Fitting a minibinder to a bacterial dehydratase

A histidine on a helix was the most distinctive residue of this site, with a ring that could both make hydrogen bonds and pack against other side chains. Around it lay nonpolar residues, a pair of glutamates and an exposed strand edge. The target was 3-hydroxylacyl-ACP dehydratase from Pseudomonadota, and the binder was a 73-residue miniprotein. No measurement supported anything described here, since structures and binding outcomes alike were computed.

The target sequence was: MSKQMYDVTTMLPHQKPMLMVSEIVACDDHSLSARACIEKDNPLLEKDGLFPGHAALELLAQASGLFLGLHVAGEARPGAIVSVRNMQVYTPWLSVNDSLMIETRFLGGSESAAMFQGQVMHHQSVVMEAMLTVSSFPEGGMA

The binder started as: MVKVKKIKQEDSNTVNIEVEDEDGKEYLFSFVFGDYGYYLNITGISSEISSLKLMKIIHEAVKIAEEYLKENQ

Folding the sequences together gives this model.
Amino acid sequence: MSKQMYDVTTMLPHQKPMLMVSEIVACDDHSLSARACIEKDNPLLEKDGLFPGHAALELLAQASGLFLGLHVAGEARPGAIVSVRNMQVYTPWLSVNDSLMIETRFLGGSESAAMFQGQVMHHQSVVMEAMLTVSSFPEGGMA
Amino acid sequence: MVKVKKIKQEDSNTVNIEVEDEDGKEYLFSFVFGDYGYYLNITGISSEISSLKLMKIIHEAVKIAEEYLKENQ
């Protein structure tokens, strides 16, 4: 099976260290899977180098932004989390160097209010899951 | 840094908390705590808030709600 090769750095407006998703693993008409690693310069780390489980929500937002760029907008756009529902945090703390798999599924909506169901996994365990709504800004709306 | 506007324990594991950020924006959190983790809903998220600030607000809210629940056991 040939791999789909995506360059995440050109698809999202984020820059390191805020850009956390490193590669797209799979994408279809309604879903996207991606990888991330919690790096030592991650801006969401708390004291003692721990990554709070709720902060995985940013990974869902970035993966959802990638989906929108591929299927809806045709190009990456800045976006914001405007709603979080049914968020379950199963693992309250993650650590630097933890490798994560992100899965997001598009539920409907528009660029201004796109709904996703997502989960983040560490190894084979779900760290957190949530339904989120992201809003994309018009071209040139974010610096 | 958040200010607690309202906090109420709804049952043995459920805390509702309303907080205000330094810009005067308000957030309503509904937590249900389990042994290892928690369930959460958030309303009031401004489209202008950065993800960094949002994650910090969530972090402070969960700490306050969890401590409140422990103190009222």
């Amino acid at each position: 099976m040939s791999k789909q090769m995506y360059d995440v750095t050109t698809m999202l407006p984020h820059q390191k260290p805020m850009l956390m998703v490193s590669e797209i693993v799979a994408c279809d008409d309604h879903s996207l899977s991606a990888r991330a690693c919690i790096e030592k310069d991650n801006p969401l780390l708390e004291k003692d180098g721990l990554f709070p489980g709720h902060a995985a929500l940013e990974l869902l937002a970035q993966a959802s932004g990638l989906f929108l760029g591929l299927h809806v907008a045709g190009e990456a756009r800045p976006g914001a989390i405007v709603s979080v529902r049914n968020m379950q945090v199963y693992t309250p703390w993650l650590s630097v160097n933890d490798s994560l798999m992100i899965e997001t599924r598009f539920l409907g909506g528009s660029e201004s209010a796109a709904m996703f169901q997502g989960q983040v996994m560490h190894h084979q365990s779900v760290v957190m899951e949530a339904m989120l709504t992201v809003s994309s800004f018009p071209e040139g709306g974010m610096a | 840094m958040v200010k607690v506007k309202k906090i109420k324990q709804e049952d043995s594991n459920t805390v509702n908390i309303e907080v205000e950020d330094e810009d005067g924006k308000e957030y309503l959190f509904s937590f249900v705590f389990g042994d290892y983790g928690y369930y959460l809903n958030i309303t009031g998220i401004s489209s202008e808030i950065s993800s960094l600030k949002l994650m910090k607000i969530i972090h402070e809210a969960v700490k306050i709600a969890e401590e409140y629940l422990k103190e009222n056991q």

In the starting model, the binder's fourth strand paired with the target through backbone hydrogen bonds, Y38 to target V89, L40 to target M87 and I42 to target V84. The binder's helix lay across target L44, A55, L57 and that histidine, H54. This design served as the current lead when the changes began.

Changing L to F at position 52 of the binder produced looser predicted binding than the current lead. The leucine, on the helix, had packed against target P43 and L44, and the ring kept both and reached target M18. Elsewhere, though, the contacts shifted. Binder I49 gained a backbone pairing with target I81, while binder K56 lost its salt bridge to target E46 and binder M55 its backbone hydrogen bond to target H54. Those losses may have outweighed the gains, and the change was dropped.

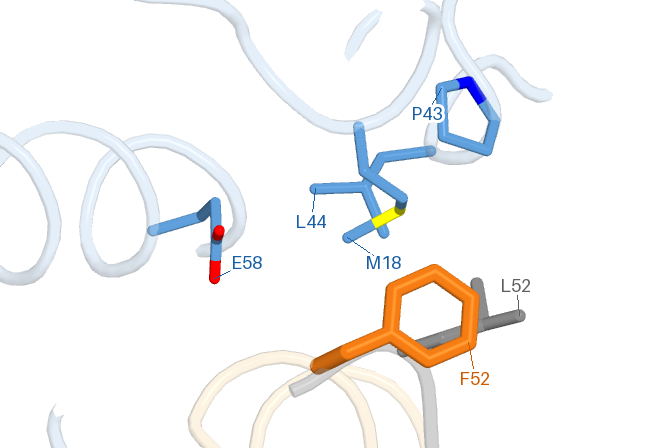
L to F at binder position 52, with the old side chain in gray, the new one in orange, and target M18, P43, L44 and E58 in blue. These views use one predicted model apiece and draw its polar contacts as dashes; the text follows the consensus of the predictions, so the two can differ.

The next variant, M to V at position 55, was predicted to stabilize binding. The methionine had touched target L44, H54, A55 and L57 from the binder helix. Valine gave up H54 but kept the other three. Binder S51 now packed against target E58 and I81, and binder I49 paired with the backbone of I81, although binder N41 and I42 lost hydrogen bonds along the strand. A compact side chain perhaps let the helix settle better on this nonpolar patch. The variant became the current lead.

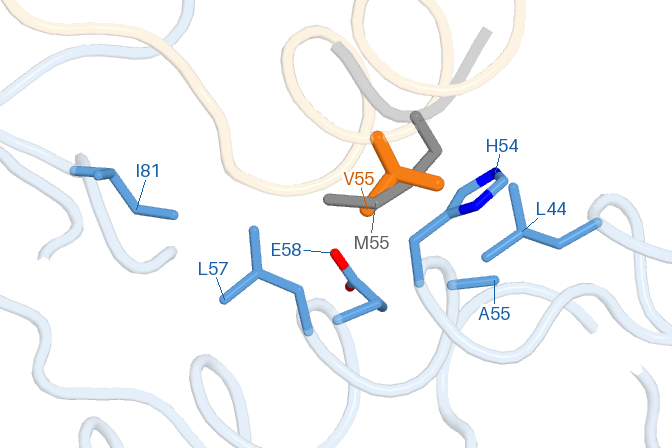
M to V at binder position 55, with target L44, H54, A55, L57, E58 and I81.

With Y to R at position 38, predicted binding weakened. This strand tyrosine had hydrogen bonded to target H54, packed on target V89, and used its backbone to bond with target Q88 and V89. Of these, arginine kept only the backbone pairing with V89, and it leaned on target P92 instead. A flexible, charged chain seemed a poor substitute for a ring with a hydroxyl at its tip.

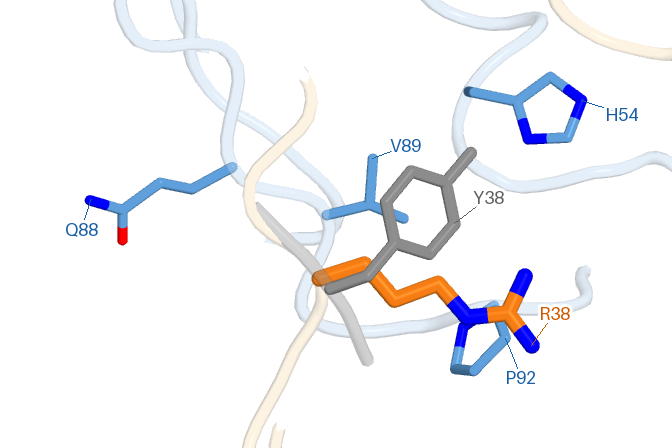
Y to R at binder position 38, with target H54, Q88, V89 and P92.

In the variant with Y to I at position 38, modelled recognition of the target was poorer than in the current lead. Isoleucine generally suits a strand, and the backbone pairing with target V89 survived. The bonds to target H54 and Q88 went, however, as did the packing on V89. A new salt bridge between binder K63 and target E46 evidently did not make up the difference.

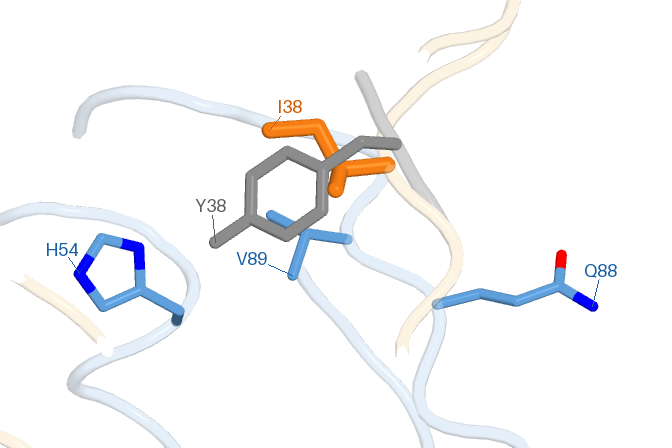
Y to I at binder position 38, with target H54, Q88 and V89.

The outcome of Y to W at position 38 was a predicted loss of binding. Tryptophan packed on target H54 and V89 and kept the backbone pairing, but lacked the hydrogen bonds to H54 and target Q88. Aromatic bulk alone therefore appeared insufficient, and the tyrosine's bond to the histidine was the likeliest missing piece.

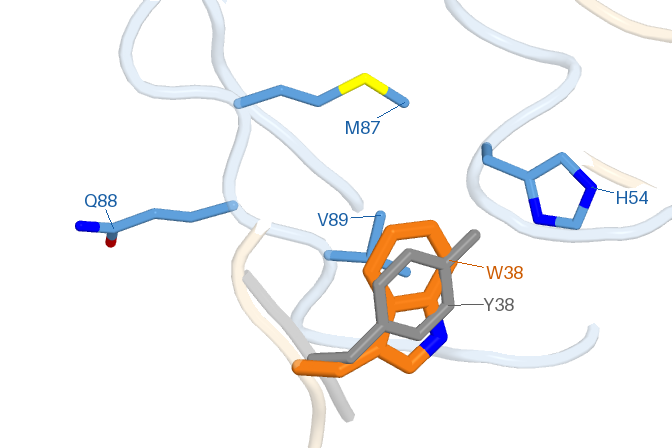
Y to W at binder position 38, with target H54, M87, Q88 and V89.

Changing L to F at position 54 of the binder gave about the same predicted binding as the current lead. The leucine, on the helix, had rested against target L57 and I81. Phenylalanine kept both and added target V84, so this nonpolar patch seemed to have room for a ring without rewarding it. Leucine stayed.

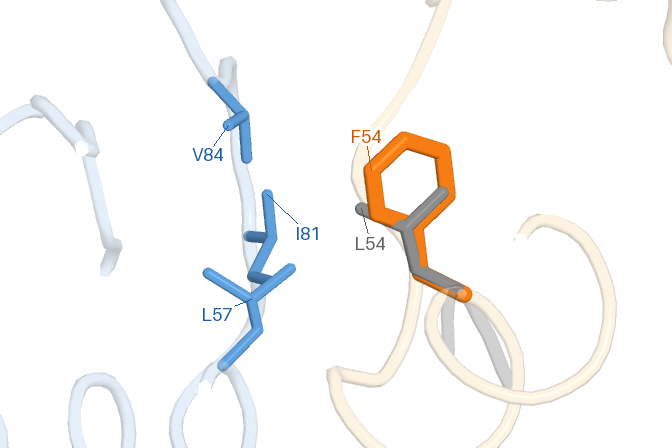
L to F at binder position 54, with target L57, I81 and V84.

Y to G at position 38 was predicted to destabilize binding severely. Glycine only grazed target M87, Q88 and V89, and even the backbone pairing with V89, which the other replacements had preserved, disappeared. Glycine's flexibility probably loosened this end of the strand, on top of the loss of the ring and hydroxyl.

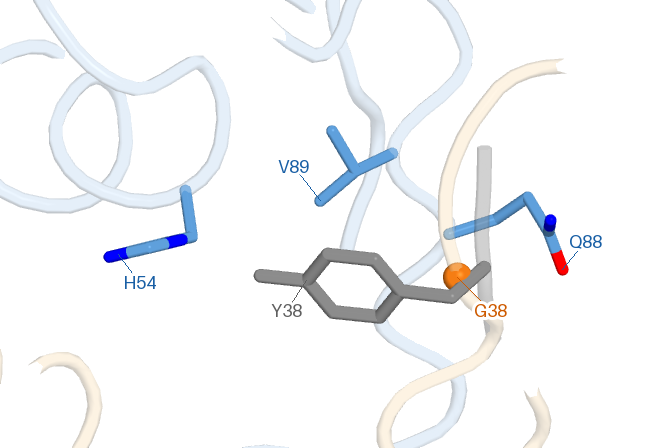
Y to G at binder position 38, with target H54, Q88 and V89.

With I to A at position 49, predicted binding weakened sharply. This loop residue of the binder met the target through a backbone pairing with I81, and alanine kept it. The contacts therefore did not explain the drop. The larger side chain may have helped hold the loop in shape.

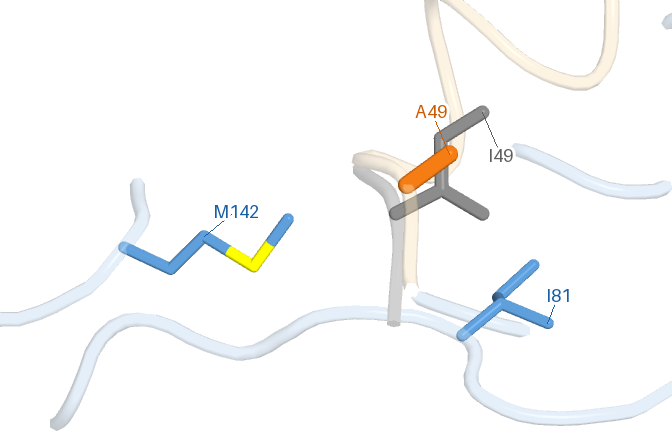
I to A at binder position 49, with target I81 and M142.

When L to F at position 52 was tried again, now alongside V55, modelled recognition of the target improved over the current lead. In this background the leucine had touched target M18 and L44, with a backbone hydrogen bond to target E58. The ring kept all of that and added target P43, and this time nothing was lost elsewhere. The same change had thus gone in opposite directions, apparently depending on how the residue one helical turn away seated the helix. The design carrying both V55 and F52 became the current lead.

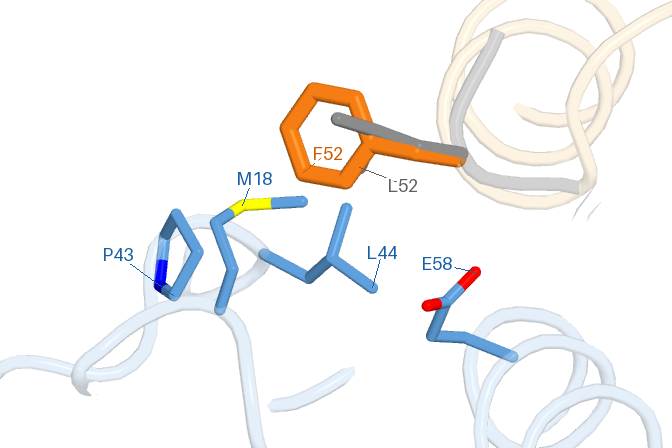
L to F at binder position 52 in the V55 background, with target M18, P43, L44 and E58.

The outcome of N to D at position 41 was no real change in predicted binding. In the current lead, this strand asparagine only brushed target V84, R85 and N86, and aspartate, which has the same length, did likewise. Its negative charge found no salt bridge with R85, and the change was not kept.

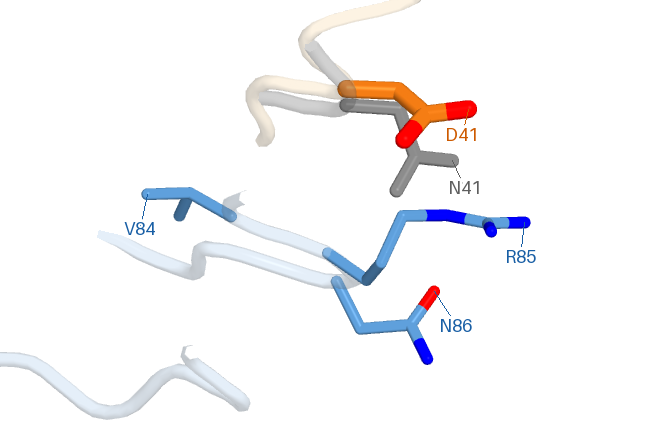
N to D at binder position 41, with target V84, R85 and N86.

Changing H to F at position 59 produced roughly equivalent predicted binding. This histidine on the binder helix had hydrogen bonded to target E46 and H54, and packed against both and against target P52. Phenylalanine lost the hydrogen bonds, kept the packing and reached target W93, while binder V55 gained contact with H54. Extra packing seemed to offset the lost polar bonds, and histidine stayed.

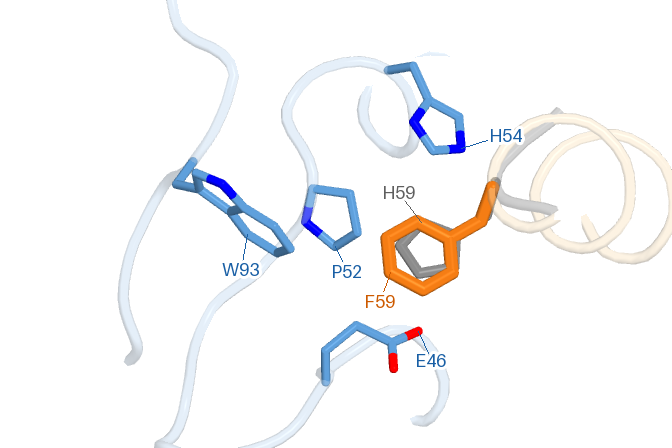
H to F at binder position 59, with target E46, P52, H54 and W93.

I to Q at position 49 was computed to be about neutral for binding. The backbone pairing with target I81 persisted, as it had with alanine. Since polar glutamine was tolerated and alanine was not, size seemed to matter more here than hydrophobicity, though the contacts did not show why. Isoleucine was retained.

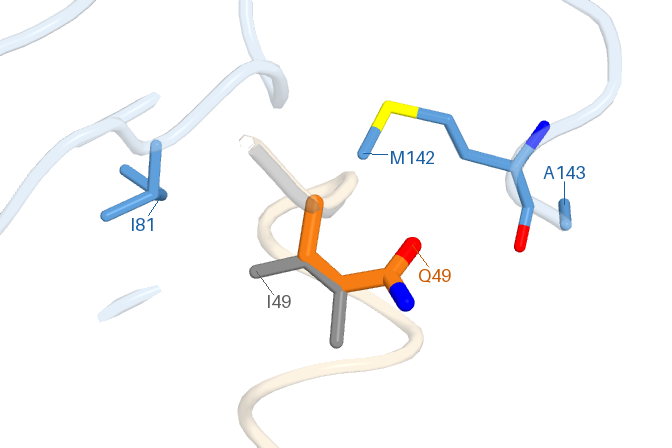
I to Q at binder position 49, with target I81, M142 and A143.

With N to E at position 41, predicted binding improved. Where asparagine had only skimmed the target, glutamate formed a hydrogen bond to the backbone of target N86, restoring a link that the starting design had possessed. Binder I58 also came to pack on target M87. Aspartate carried the same charge and had done neither, so the extra methylene's reach was the likely reason. E41 joined V55 and F52 in the current lead.

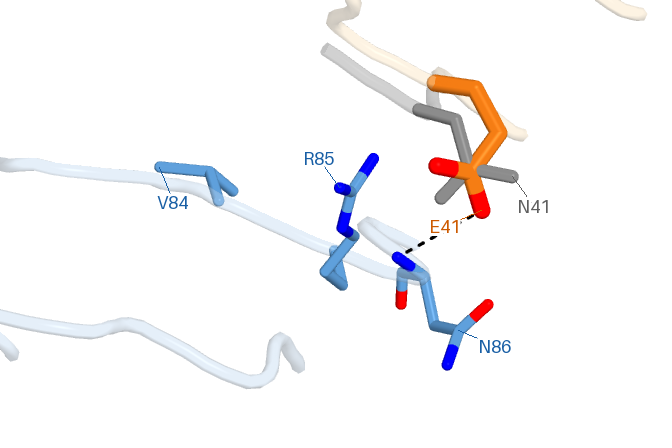
N to E at binder position 41, with target V84, R85 and N86.

In the variant with G to A at position 37, modelled recognition was far poorer than in the current lead. The glycine, in the loop just before binder Y38, had scarcely met target V89 and Y90. Alanine packed on Y90, an added contact that did not account for the result. Glycine can adopt backbone angles that strain other residues, and this loop may have needed them.

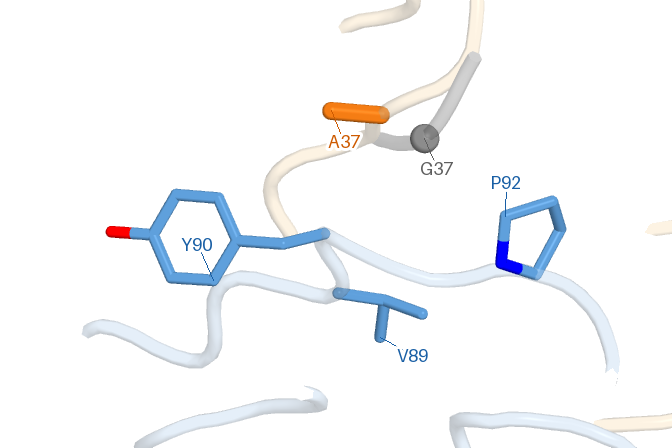
G to A at binder position 37, with target V89, Y90 and P92.

The outcome of Y to N at position 36 was essentially unchanged predicted binding. The tyrosine, in the same loop, had made only glancing contact with target Y90 and P92. Asparagine hydrogen bonded to the backbone of Y90, but a bond at the rim, where water competes, may be worth little. The change was set aside.

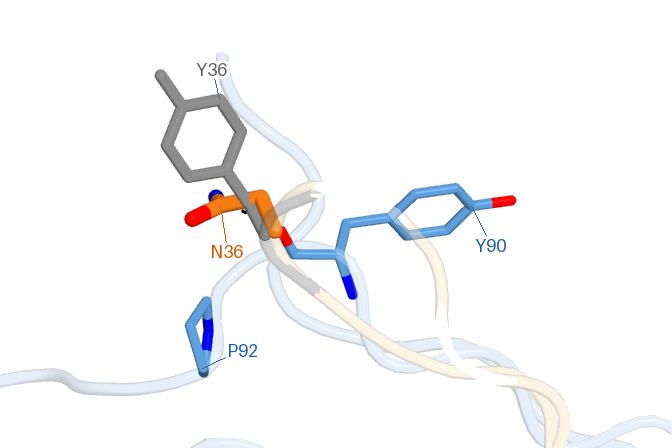
Y to N at binder position 36, with target Y90 and P92.

Changing L to G at position 54 of the binder produced much looser predicted binding. The packing on target L57 and I81 vanished, leaving no steady contact at this position. Binder E48 also lost its hydrogen bond to target S135, and binder I58 its packing on target M87. Glycine probably both uncovered the nonpolar patch and weakened the helix, problems that phenylalanine had avoided.

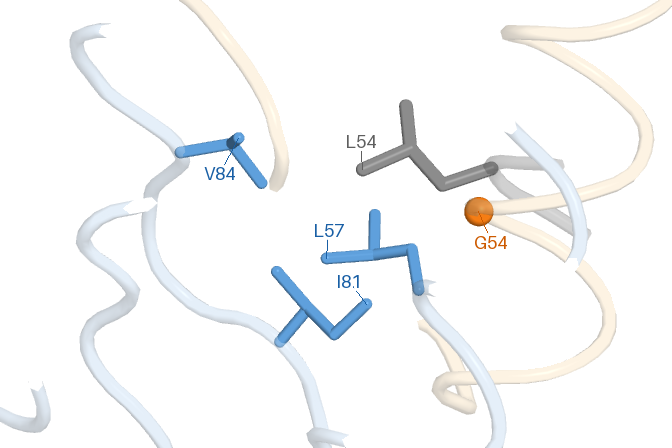
L to G at binder position 54, with target L57, I81 and V84.

The best design overall carried three changes, M to V at position 55, L to F at position 52 and N to E at position 41. It was predicted to bind far better than the starting design, and its interface was modelled with confidence.

Its sequence was: MVKVKKIKQEDSNTVNIEVEDEDGKEYLFSFVFGDYGYYLEITGISSEISSFKLVKIIHEAVKIAEEYLKENQ

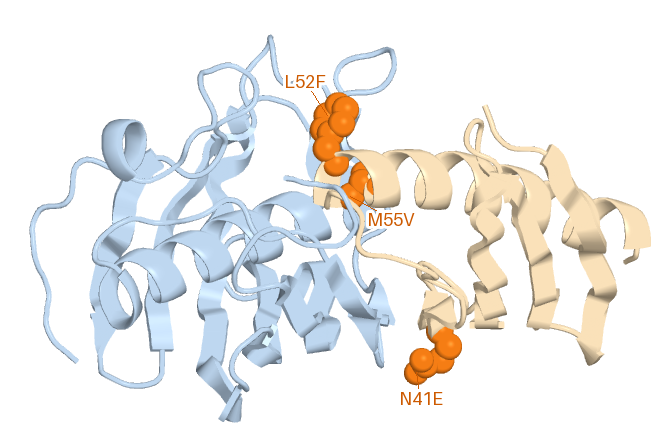
The final complex, with the target in pale blue, the binder in pale orange and the side chains that differ from the start as orange spheres.

Taken together, the predictions favored a binder that paired a strand with the target's exposed edge and laid a helix over the neighboring nonpolar surface. On the strand, they favored tyrosine at binder position 38, bonding to target H54 and packing on target V89, and glutamate at 41, long enough to reach the backbone of target N86. Binder Y39, L40 and I42 completed that edge, though they were never varied. On the helix, they favored compact valine at 55, phenylalanine at 52 once that valine was present, and a large nonpolar side chain at 54 against target L57 and I81. Position 59 accepted histidine or phenylalanine, 49 isoleucine or glutamine, and 36 tyrosine or asparagine. The changes to avoid, by these predictions, were replacing binder Y38, even with tryptophan, adding a side chain at 37, and trimming 49 to alanine or 54 to glycine.